The target is an RNA polymerase sigma-70 factor from Flavobacterium, one of the proteins that direct bacterial RNA polymerase to promoters. The binding site spans several helices and neighbouring loops, where hydrophobic side chains lie among charged ones.

Target sequence: MDTSNTISTSCLCSNAVFKSIFESNYKLIRNYLIYKYKDVDRAEDVAQNAFVILWENCSNLKPEQAKSFLFTTAIRLSLNEIKHDKVVSNFELFSNKNELNSESPEFLLEETELKKQLELAINQLPEKQRVVFLMNRFDNQSYTEIALSLGLSVKAIEKRMHLALLTLRKVMKSI

The binder is a 73-residue minibinder that meets this site with its first and third helices.

Starting sequence: SSNRERIVRALERIAERKARDDPRAGNMLFQKLEQLVRHIERGEEEEAIDLIIEFLVELHSMEYARYLRRRRR

The two are predicted to dock like this:
Amino acid sequence: MDTSNTISTSCLCSNAVFKSIFESNYKLIRNYLIYKYKDVDRAEDVAQNAFVILWENCSNLKPEQAKSFLFTTAIRLSLNEIKHDKVVSNFELFSNKNELNSESPEFLLEETELKKQLELAINQLPEKQRVVFLMNRFDNQSYTEIALSLGLSVKAIEKRMHLALLTLRKVMKSI
Amino acid sequence: SSNRERIVRALERIAERKARDDPRAGNMLFQKLEQLVRHIERGEEEEAIDLIIEFLVELHSMEYARYLRRRRR
Repeated sequence: MDTSNTISTSCLCSNAVFKSIFESNYKLIRNYLIYKYKDVDRAEDVAQNAFVILWENCSNLKPEQAKSFLFTTAIRLSLNEIKHDKVVSNFELFSNKNELNSESPEFLLEETELKKQLELAINQLPEKQRVVFLMNRFDNQSYTEIALSLGLSVKAIEKRMHLALLTLRKVMKSI
Repeated sequence: SSNRERIVRALERIAERKARDDPRAGNMLFQKLEQLVRHIERGEEEEAIDLIIEFLVELHSMEYARYLRRRRR
């Protein structure tokens, strides 16, 4: 009855299953790393490495363990980062795309200043608070989902969110 | 603050631009703006700041999702 257990256990090594896991999780892993590093290129490199490691371990994992394994792996990779040239990066929130906008220069300045103030506020958040805040607000992950992904309690997530909001209010109050 | 009226006007123009491209996104921003105006009128400063933050975060989420699709995964 359970003679197919080995096949079922190693189905994560199927190209179709792995591709599905990649499509479902790559954005979440990359975004977590972007929020952590404030460096898109580095985040993409580490995310790709996490998926390589998932593939190398696919025979030891069930598909439902993939997301947790990916986050654990990404966290470990980020801790093992040897000192690289830290480019001072600001988290860039708003595209400078050609908004087709013939508004007055004064209106463009006001919009730009508002966007810059939000960027400054988010960049002032300590890493732990920034990561949780953005996972919740940009990726729409619940506190429970974030807690599971990061290996933390829901209470820890609530505390980080509270502290993040206090900081954001303080910075935004000056406008 | 006297700057609250200027902020509301800027956010309104942002919502108007979004509504031209994506009416549902624009409507969501207008709903937040309406709540913001109510808080300002009532002198509820912390609630007003929270809504300004929520508006700008929602705007960023809309723009960031579009940016990431363009760059490939």

All structures and binding outcomes here are computed, and none comes from a measurement.

The predicted outcome of S61K is a gain in binding over the starting design. On binder helix 3, Ser61 simply rests against target Phe138. Lysine keeps that contact and adds hydrogen bonds to target Asn140 and to the backbone of target Arg137, so its longer reach and polar tip probably explain the gain. This design becomes the current lead.

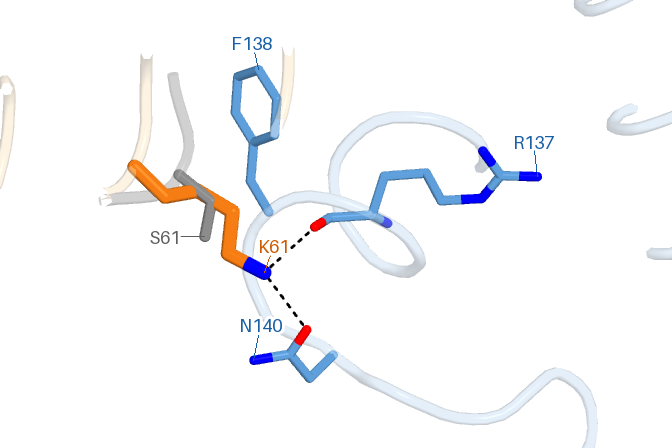
S61K beside target Arg137, Phe138 and Asn140, with the old side chain gray, the new one orange and target residues blue. Each close-up shows one of several predicted models, with close polar atoms joined by dashes; the text follows the consensus of the predictions, so the two can differ.

The D50T+L59R design, modelled with the target, seems a weaker binder than the current lead. On helix 3, binder Asp50 forms a salt bridge with target Arg169, which neutral threonine only grazes. Binder Arg59 gains a salt bridge to target Glu111 but gives up leucine's packing against target Phe94 and Lys115. The new charge pair apparently cannot cover the losses, and neither swap is kept.

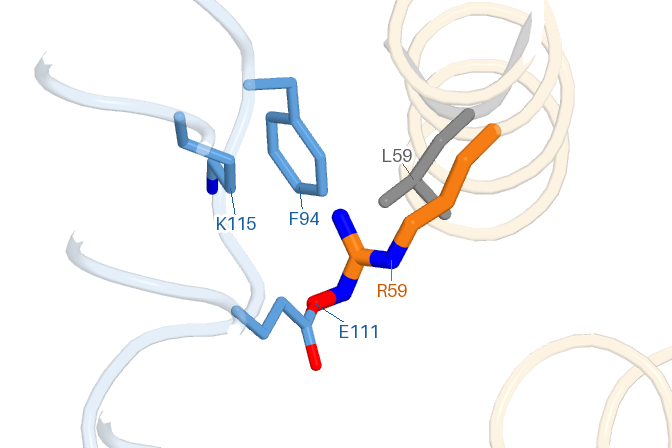
L59R with target Phe94, Glu111 and Lys115.

After I7F+R17V, the binder is predicted to bind more loosely, so the lead stands. Both swaps sit on helix 1. Phenylalanine at position 7 touches target Leu114 and Ile175, just as isoleucine does. Valine, however, cannot replace the salt bridge from binder Arg17 to target Glu111, which makes it the likelier cause.

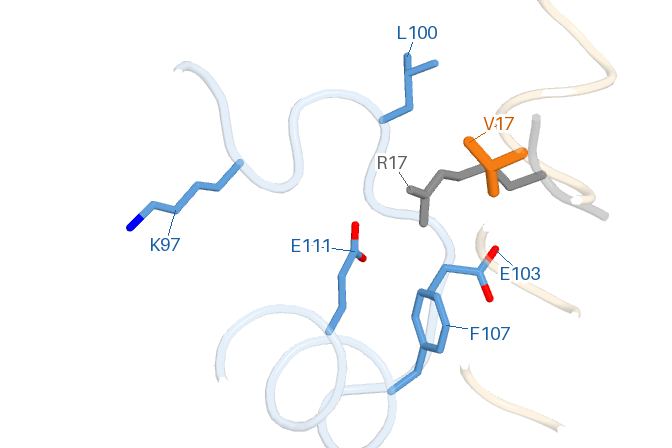
R17V with target Glu103, Phe107 and Glu111.

Should the binder carry I14K+K18Y, its affinity is expected to fall. On binder helix 1, Ile14 lies against target Glu111, whereas lysine hardly meets it despite their opposite charges. Binder position 18 makes no lasting contact in either form. The binder also shifts on the target, and its Arg17 loses the bridge to target Glu111. Both swaps are dropped.

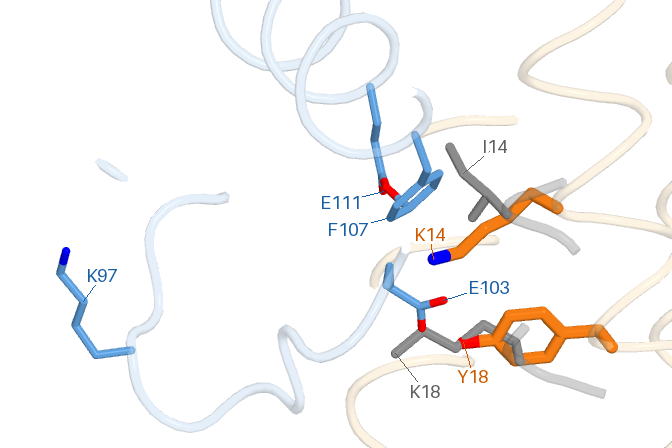
I14K+K18Y with target Lys97, Glu103, Phe107 and Glu111.

As a variant of the current lead, E54S+V57M is a weaker binder in the model and is set aside. On helix 3, binder Glu54 only brushes target Arg137, and serine has no steady partner. Methionine at position 57 keeps valine's contact with target Phe138 but trades target Arg137 for Phe133. Both swaps thus withdraw from that arginine, which may account for the loss.

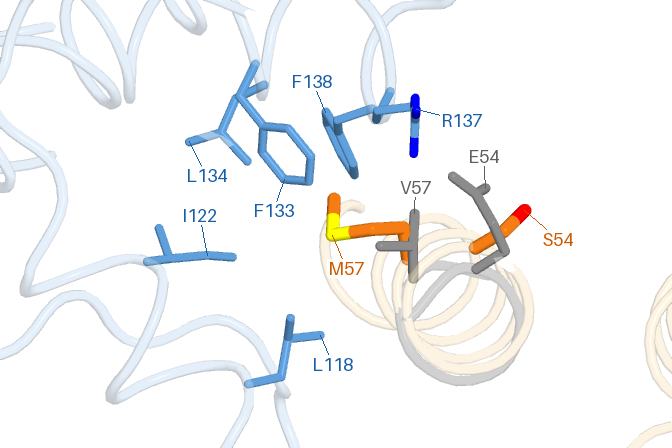
E54S+V57M with target Phe133, Arg137 and Phe138.

The computed outcome of R13E+K61L is a loss of binding, leaving the lead unchanged. Binder position 13, on helix 1, still touches target Phe107, though it now brings negative charge to an acidic stretch. Leucine at position 61 still meets target Phe138, but cannot make lysine's hydrogen bonds. Either change could be costly.

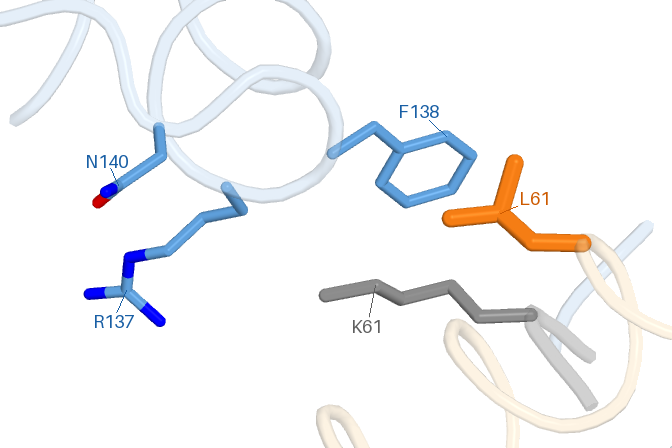
K61L with target Arg137, Phe138 and Asn140.

Modelled in complex with the target, E46Y+I49Y appears a weaker binder and is not kept. Both tyrosines, on binder helix 3, retain the old contacts with target Arg169, and Tyr49 keeps target Lys173 while adding Met172. Farther along, binder Leu59 lets go of target Phe94. The local contacts do not explain the decline.

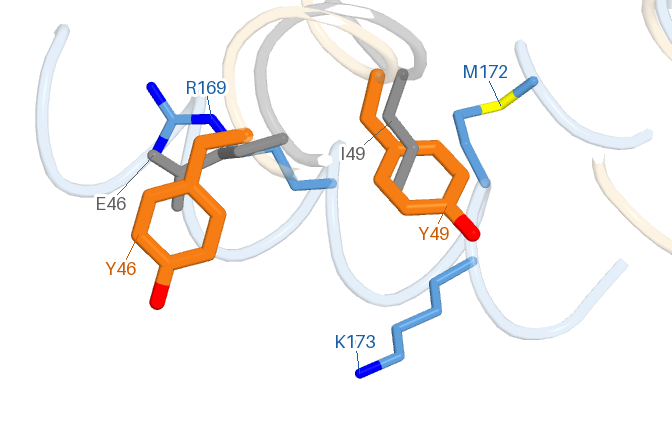
E46Y+I49Y with target Arg169, Met172 and Lys173.

After R17H+K61T, binding is predicted to be far looser, and the pair is discarded. Binder His17 finds a hydrogen bond to target Glu103 and leans on target Phe107, but arginine's salt bridge to target Glu111 is gone. The short Thr61 holds none of the contacts of binder Lys61, even with target Phe138. Losing an anchor on each helix may explain the size of the drop.

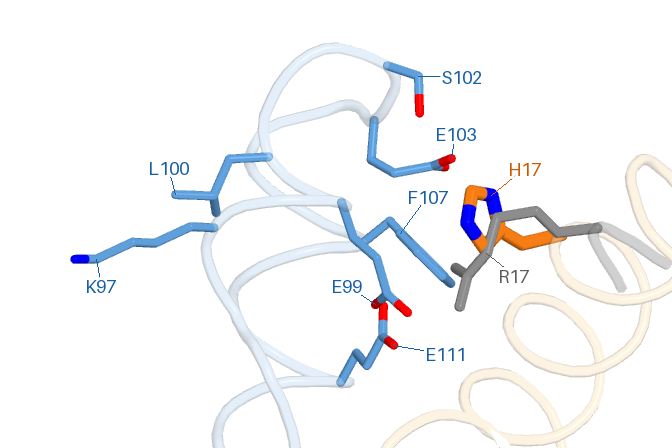
R17H with target Glu103, Phe107 and Glu111.

If the binder carries I14R+R17A, its computed affinity falls, so the lead stays. Binder Arg14 takes over the salt bridge to target Glu111, along with the unfavorable closeness to target Lys115, while binder Ala17 has no stable contact. The same charge pair is apparently worth less here than in the original arrangement of isoleucine and arginine.

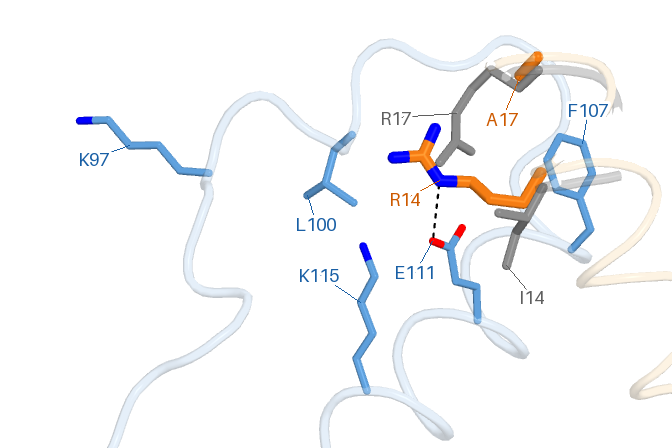
I14R+R17A with target Phe107, Glu111 and Lys115.

Compared with the current lead, E63L is predicted to be a weaker binder and is dropped. On helix 3, binder Glu63 forms a salt bridge with target Lys115, although it also lies near the like charge of target Glu111. Leucine removes that repulsion and still touches the lysine, but cannot pair with its charge. This single swap suggests that the bridge outweighs the repulsion.

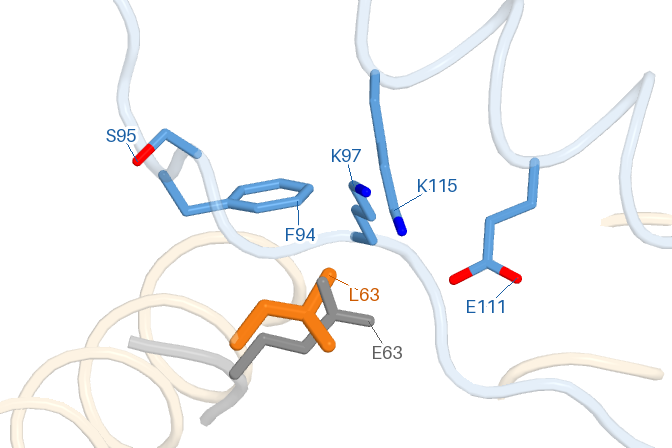
E63L with target Phe94, Glu111 and Lys115.

The modelled outcome of I14M+K61Y is a loss of binding, and neither swap is retained. Binder Met14 extends its contacts from target Glu111 to Leu114 and Lys115. Binder Tyr61 rests on target Phe138 without lysine's hydrogen bonds. Leucine, threonine and tyrosine at position 61 all lose those bonds and fare worse, though always alongside a second swap.

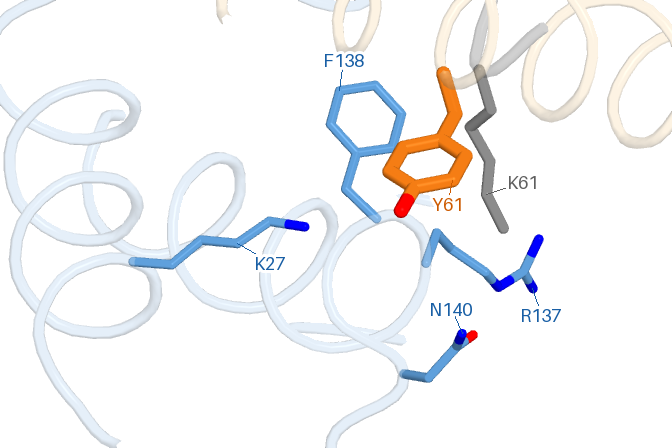
K61Y with target Arg137, Phe138 and Asn140.

The A10L+H60R design, as modelled, seems a stronger binder and becomes the current lead. On binder helix 1, Ala10 scarcely reaches the target, whereas leucine settles against target Phe107, Glu110, Glu111 and Leu114. On helix 3, binder Arg60 repeats histidine's contacts with target Leu93, Phe94 and Phe138, including a hydrogen bond to the Leu93 backbone. The added packing at position 10 is a plausible explanation, but neither swap is tested alone.

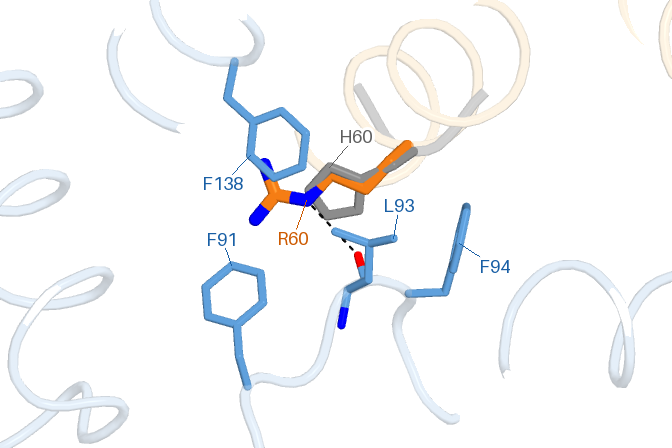
H60R with target Phe91, Leu93, Phe94 and Phe138.

After E46I+R60M, the binder is expected to bind tighter, and both swaps join the lead. Binder Ile46 touches target Arg169, as glutamate does. Binder Met60 gives up the backbone hydrogen bond but keeps target Leu93, Phe94 and Phe138 and adds Leu118, Glu119 and Ile122. A flexible nonpolar chain plausibly suits this largely hydrophobic pocket, although position 46 may contribute too.

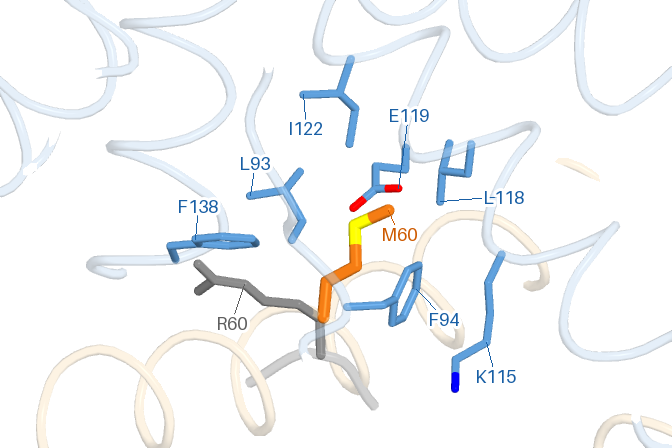
R60M with target Leu93, Phe94, Leu118, Glu119, Ile122 and Phe138.

Should the binder carry L11F+L59Y, its predicted affinity drops, so the lead is unchanged. On binder helix 1, Phe11 meets target Leu114 more fully than leucine does, but the binder's neighbouring Leu10 loses that contact. Binder Tyr59 leaves target Phe94 for Lys115 and a hydrogen bond with Glu111. The larger rings may displace more useful packing than they add.

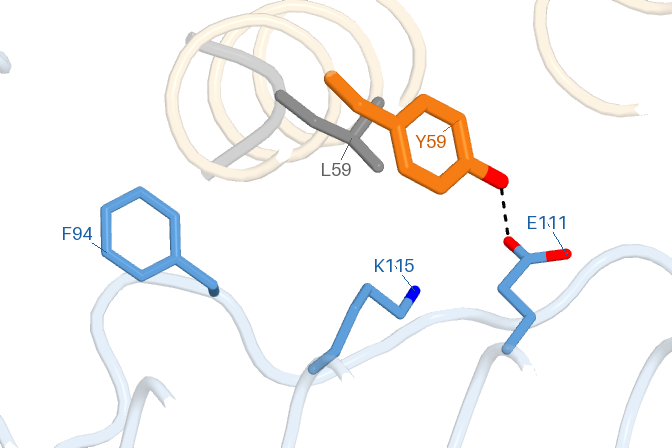
L59Y with target Phe94, Glu111 and Lys115.

As a variant of the current lead, L10V+M60Q is computed to be a weaker binder and is set aside. The binder's smaller Val10 no longer reaches target Glu111. Its Gln60 restores the hydrogen bond to the target's Leu93 backbone but loses packing against target Leu93, Leu118, Glu119 and Ile122. Filling space seems to matter more here than that bond.

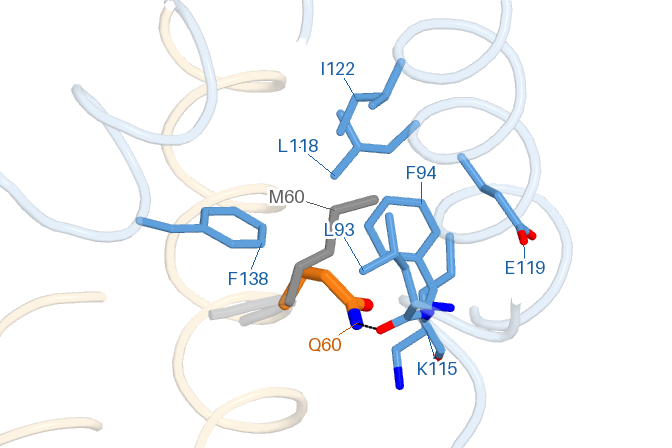
M60Q with target Leu93, Phe94, Leu118, Glu119, Ile122 and Phe138.

The best design overall carries A10L+E46I+H60M+S61K. It is predicted to bind far better than the starting design, with a confidently modelled interface.

Final sequence: SSNRERIVRLLERIAERKARDDPRAGNMLFQKLEQLVRHIERGEEIEAIDLIIEFLVELMKMEYARYLRRRRR

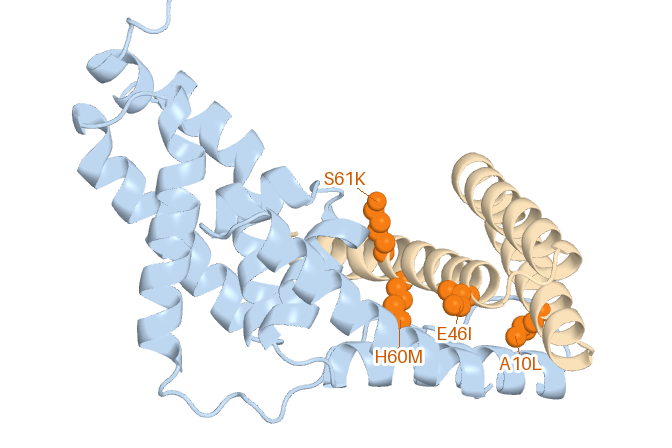
The final complex, with the target pale blue, the binder pale orange and the side chains that differ from the start as orange spheres.

Against this target, the predictions favor nonpolar packing bordered by well-placed polar groups. On binder helix 3, they favor methionine at 60 for the pocket around target Leu118, Ile122 and Phe138, and lysine at 61 to reach target Asn140. Binder Ile46, Ile49, Ile53, Leu56, Val57 and Leu59 supply further packing, while binder Asp50 and Glu63 pair with target Arg169 and Lys115, respectively. On helix 1, the predictions favor leucine at 10, isoleucine at 14, and arginines at 13 and 17 facing the target's glutamates. They disfavor designs that remove these charged partners, put aromatic rings in place of the aliphatic side chains, or trade hydrophobic packing at binder positions 59 and 60 for a polar contact, though most of that evidence comes from paired swaps.